Nanobody variants against 5-carboxymethyl-2-hydroxymuconate isomerase

The target is 5-carboxymethyl-2-hydroxymuconate isomerase from Alphaproteobacteria: MAHLSFEYSANLEPELDLQAFCDLMRDVMRDSGVFPLGGIRVRGTRVDVCAVASGEPEIAFIDMTVRMGQGRDEATRTEVTETLYSAAEDWLRPRIGETPFALSLEIMEIDARFAEKRFNSLHAFLKAKDVSGG

The starting nanobody, numbered sequentially along its chain: EVKLVESGGGLVQPGGSLRLSCAASGFTGRINSMGWYRQTPGKQRDLVADIFDMGDIQYGDSVKGRFTISRDNTKNTVYLQMNSLKPEDTAVYYCAAEIFGRGTQYYWGQGTQVTVSS

All structures and binding outcomes here are computational estimates, and none has been measured.

Q: What does Phe100→Pro + Gln105→Arg do in the binder's CDR3?

A: The pair is predicted to improve binding, and this mutant becomes the reference. Phe100 lies against target Asp31, Ser32 and Gly33, while proline keeps only Gly33. Gln105 has no steady partner, but the longer arginine reaches target Leu37 and hydrogen-bonds to the backbone of target Arg30, despite their like charges. Binder Asn32 also gains a hydrogen bond to the target's Phe35 backbone.

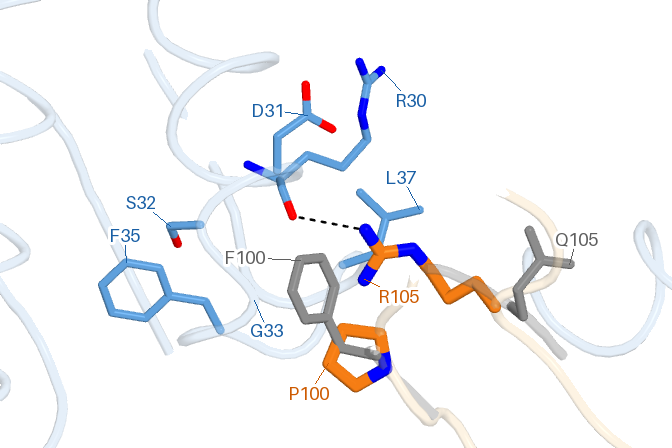
Phe100→Pro + Gln105→Arg near target Arg30, Gly33 and Leu37, with old side chains gray, new ones orange and target residues blue. Only one of the repeated predictions is pictured each time, with dashes for its possible hydrogen bonds; only those that persist from model to model count as bonds in the text.

Q: How does Asp56→Trp fare in CDR2?

A: Computed binding goes up, and Trp56 joins the reference. Aspartate forms a salt bridge with target Lys117, whereas tryptophan rests against both that lysine and target His123. A broad ring probably suits this surface better than a small charged group.

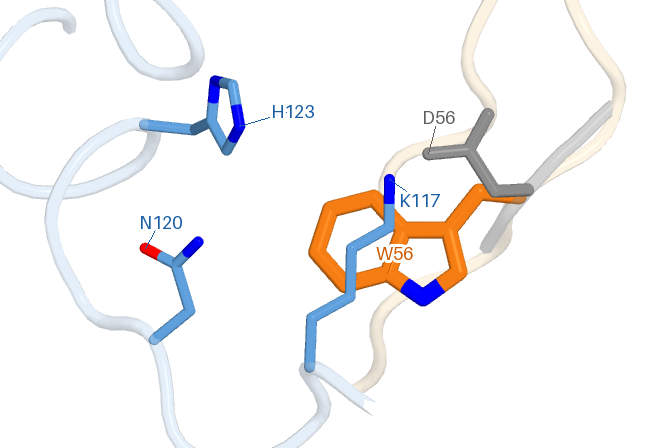
Asp56→Trp beside target Lys117, Asn120 and His123.

Q: What follows from Asn32→Asp + Tyr106→Thr, in CDR1 and CDR3?

A: Predicted affinity is much lower. Asp32 still touches target Pro36 but loses the bond to the Phe35 backbone, plausibly because it lacks asparagine's donor group. Thr106 gains a backbone hydrogen bond with target Asp130 but gives up tyrosine's contact with Leu126. Binder Asp53 also loses its salt bridge to target Arg72.

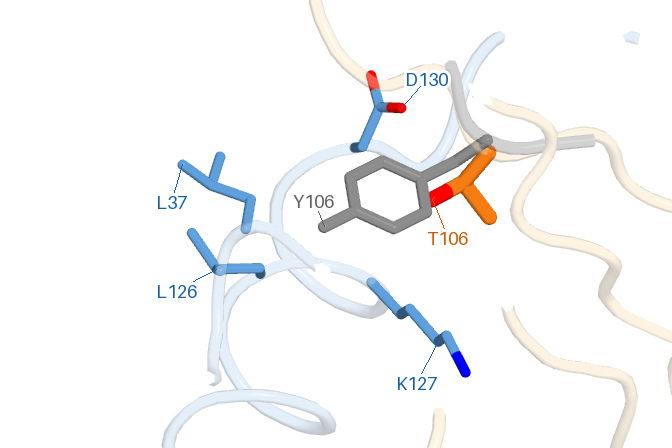
Tyr106→Thr beside target Leu126, Lys127 and Asp130.

Q: What about Phe52→Tyr + Trp56→Asp + Arg105→Thr, across CDR2 and CDR3?

A: The predicted effect is strongly negative. Tyr52 keeps target His123 but loses Pro36. Asp56 recovers its salt bridge at the expense of the His123 contact, reversing the earlier favorable trade, and the short Thr105 finds no lasting partner.

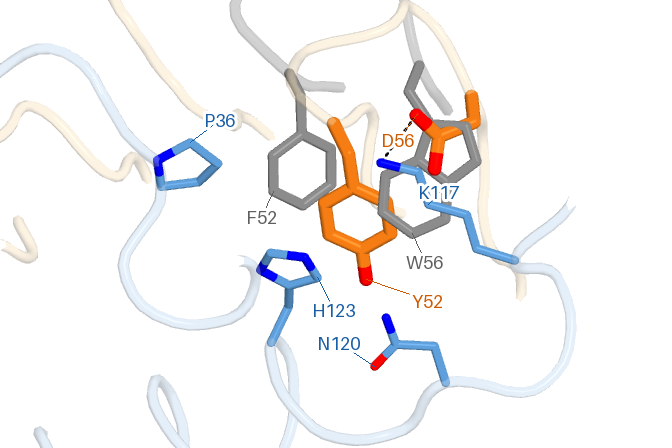
Phe52→Tyr + Trp56→Asp near target Pro36, Lys117 and His123.

Q: What does Arg105→Gln do alone?

A: It is expected to reduce affinity. Glutamine only grazes target Arg30 and Leu37, where arginine supplies a hydrogen bond and close packing. This single reversal shows that Arg105 contributes in its own right, perhaps through its reach.

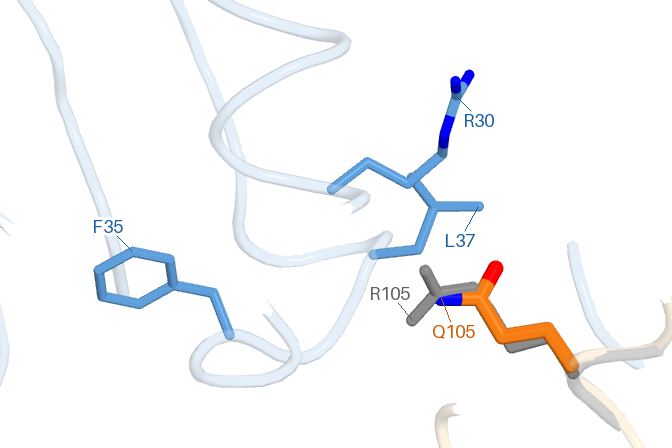
Arg105→Gln beside target Arg30, Phe35 and Leu37.

Q: How does the binder respond to Arg30→Leu + Asn32→Pro + Phe52→Tyr, in CDR1 and CDR2?

A: Computed binding goes down. The binder's own Arg30 leans on target Val34, a contact leucine does not keep. Pro32 stays against target Pro36 but cannot donate a hydrogen bond to Phe35, and Tyr52 again loses Pro36. The share of each change is unknown.

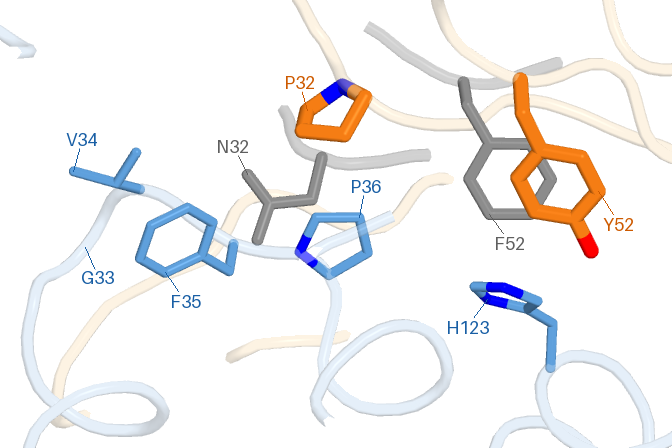
Asn32→Pro + Phe52→Tyr near target Phe35, Pro36 and His123.

Q: What happens with Asp50→Tyr + Asp53→Ser + Arg105→Ile?

A: This mutant is predicted to impair binding severely. It has no reliable modelled placement, so only the old contacts offer clues. In CDR2, Asp50 pairs with target Lys127 and Asp53 with target Arg72. Neutral replacements cannot form those salt bridges, nor can isoleucine supply Arg105's side-chain hydrogen bond.

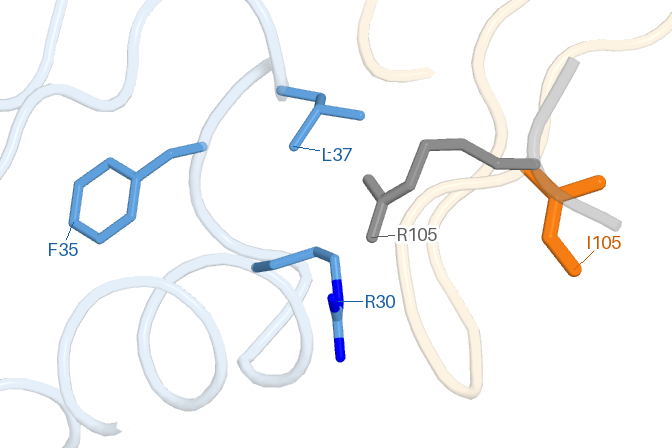
Arg105→Ile, overlaid on the reference pose, near target Arg30 and Leu37.

Q: And with Asp53→Ser + Gln58→Leu + Pro100→Leu?

A: Predicted affinity is far lower, and the binding geometry is uncertain. The changes remove the charge facing target Arg72 and the CDR2 amide that bonds to the target's Asn120 backbone. Either loss could matter, and the effect of leucine replacing proline beside target Gly33 cannot be separated from them.

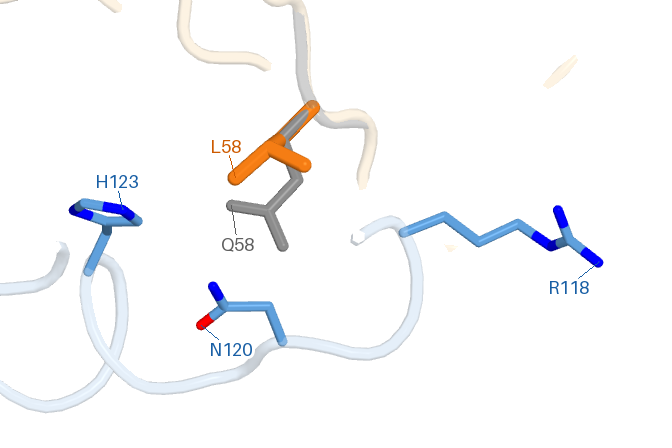
Gln58→Leu, overlaid on the reference pose, near target Arg118, Asn120 and His123.

Q: Where does Asn32→Leu + Asp50→Asn + Glu98→Asp lead?

A: Computed binding goes down sharply, and the new contacts cannot be assigned. Leucine lacks the amide that bonds to target Phe35, and asparagine lacks the charge for target Lys127. In CDR3, Glu98 touches target Pro36 and bonds to the Leu37 backbone, which aspartate may be too short to reach.

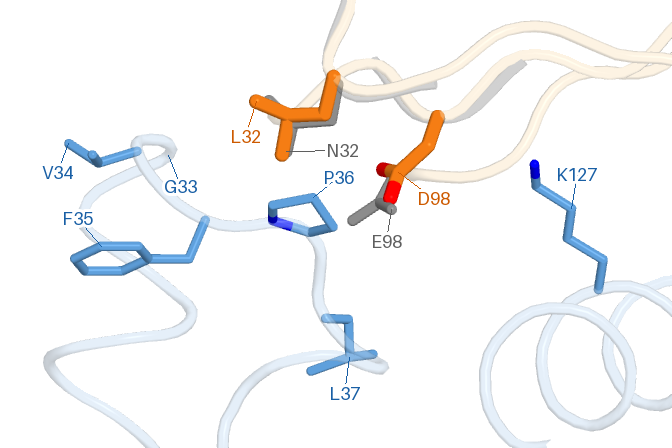
Asn32→Leu + Glu98→Asp, overlaid on the reference pose, near target Phe35, Pro36 and Leu37.

Q: What is the effect of Tyr106→Asn?

A: It is expected to reduce affinity greatly, leaving no dependable bound arrangement. Tyr106 lies across target Leu126, Lys127 and Asp130. A small amide probably cannot cover this helical surface as the ring does.

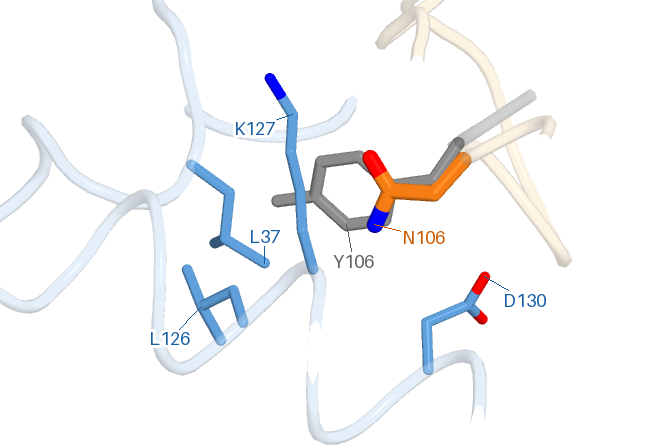
Tyr106→Asn beside target Leu126, Lys127 and Asp130.

Q: How does Asp53→Tyr + Gln58→Thr + Tyr106→Met compare with the reference?

A: Its predicted effect is strongly negative, and its position on the target is unresolved. It removes the acid facing target Arg72, shortens the side chain reaching Asn120 and replaces the ring on the target's helix with a flexible chain. Any of these could contribute.

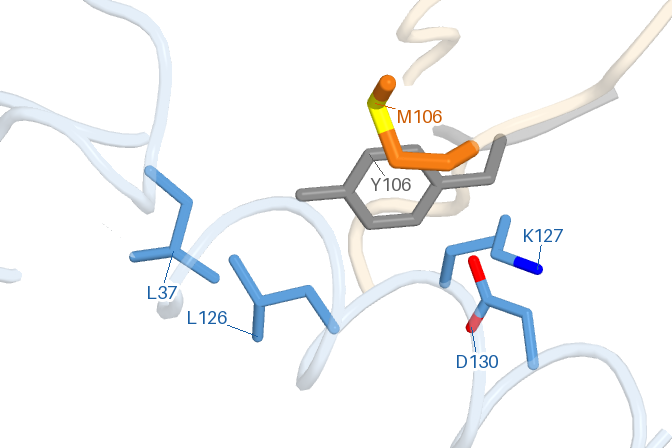
Tyr106→Met near target Leu37, Leu126, Lys127 and Asp130.

Q: What does Phe52→Tyr do by itself?

A: Predicted affinity is lower. As in the other Tyr52 mutants, the ring keeps target His123 and loses Pro36. The only chemical difference is a hydroxyl, which may shift the ring or fit poorly beside the nonpolar proline.

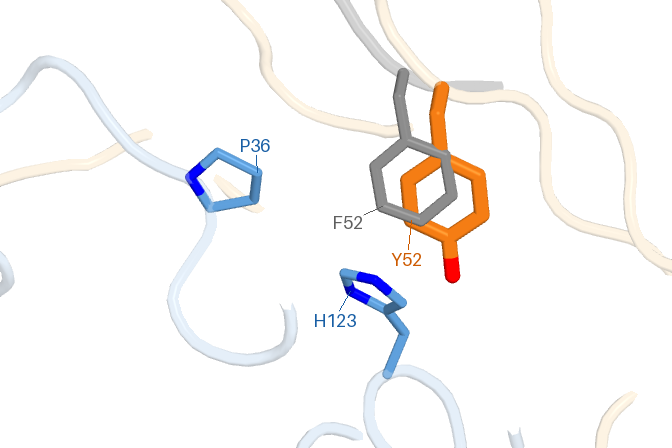
Phe52→Tyr with target Pro36 and His123.

Q: What comes of Trp56→Thr + Arg105→Tyr?

A: The pair is predicted to impair binding substantially. Thr56 merely brushes target Lys117 and loses His123. Tyr105 packs against target Arg30 and preserves the bond to its backbone, but leaves Leu37. The salt bridge from binder Asp53 to target Arg72 also disappears.

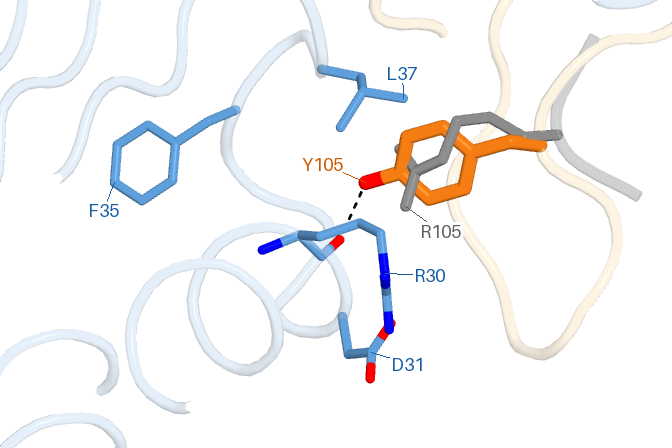
Arg105→Tyr beside target Arg30, Asp31 and Leu37.

Q: What about Asn32→Gly + Met54→Asp + Pro100→Leu, one change in each CDR?

A: Together they are expected to enhance affinity, and all are carried into the reference. Gly32 gives up the bond to target Phe35. Met54 lies against target Gly71 and Arg72, whereas Asp54 forms a salt bridge with target Lys117. Leu100 extends proline's contact with target Gly33 across Val34, Phe35 and Pro36, and binder Arg102 gains a salt bridge to target Asp31. The added charge pairs and nonpolar coverage may outweigh the lost bond, though no change is isolated.

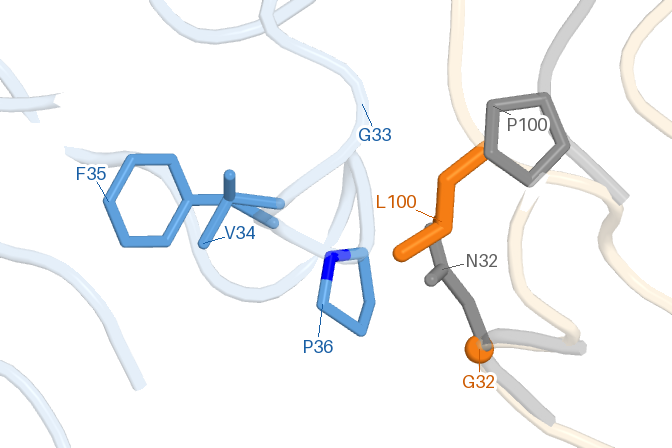
Asn32→Gly + Pro100→Leu along target Gly33, Val34, Phe35 and Pro36.

Q: How does Phe52→Asn + Gly101→Asp + Arg105→Trp fare?

A: Computed binding goes down steeply. Asn52 still meets target His123, but Trp105 loses arginine's hold on target Arg30 and Leu37. Gly101 skims the target around Asp31, while Asp101 makes no stable contact, possibly because the acids repel. Binder Arg102 also loses its salt bridge, and binder Leu100 loses target Val34.

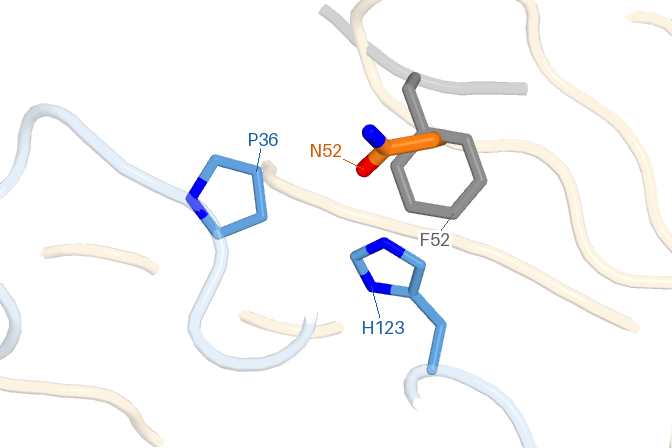
Phe52→Asn with target Pro36 and His123.

The best design carries Asn32→Gly + Met54→Asp + Asp56→Trp + Phe100→Leu + Gln105→Arg, and its predicted affinity is much higher than the starting nanobody's: EVKLVESGGGLVQPGGSLRLSCAASGFTGRIGSMGWYRQTPGKQRDLVADIFDDGWIQYGDSVKGRFTISRDNTKNTVYLQMNSLKPEDTAVYYCAAEILGRGTRYYWGQGTQVTVSS

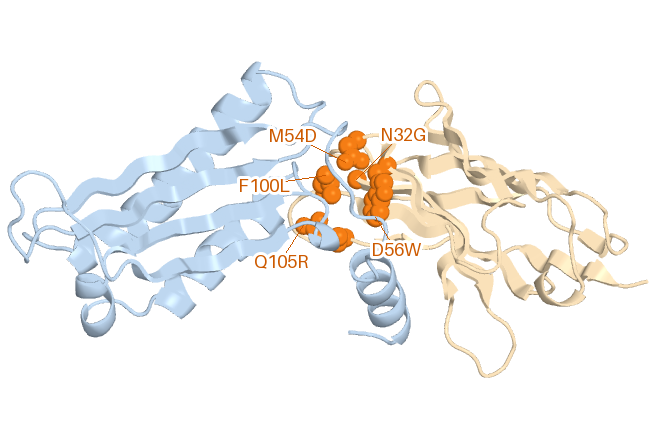
The final complex, with the target pale blue, the binder pale orange and side chains that differ from the start as orange spheres.

The predictions most clearly favor the binder residues tested singly: a broad aromatic Trp56 against target Lys117 and His123, Phe52 without a hydroxyl beside His123, a long hydrogen-bond donor, Arg105, at target Arg30 and Leu37, and the Tyr106 ring across the helix around target Lys127.

With less certainty, since these changes come in groups, they favor binder acids at 50, 53 and 54, facing target Lys127, Arg72 and Lys117 respectively. They also favor binder Gln58 and Glu98 reaching the target's backbone, and nonpolar Leu100 along the target loop from Gly33 to Pro36. They argue against shrinking the binder's rings at 56 and 106, putting tyrosine at 52, replacing Arg105, or combining changes that neutralize Asp50 or Asp53.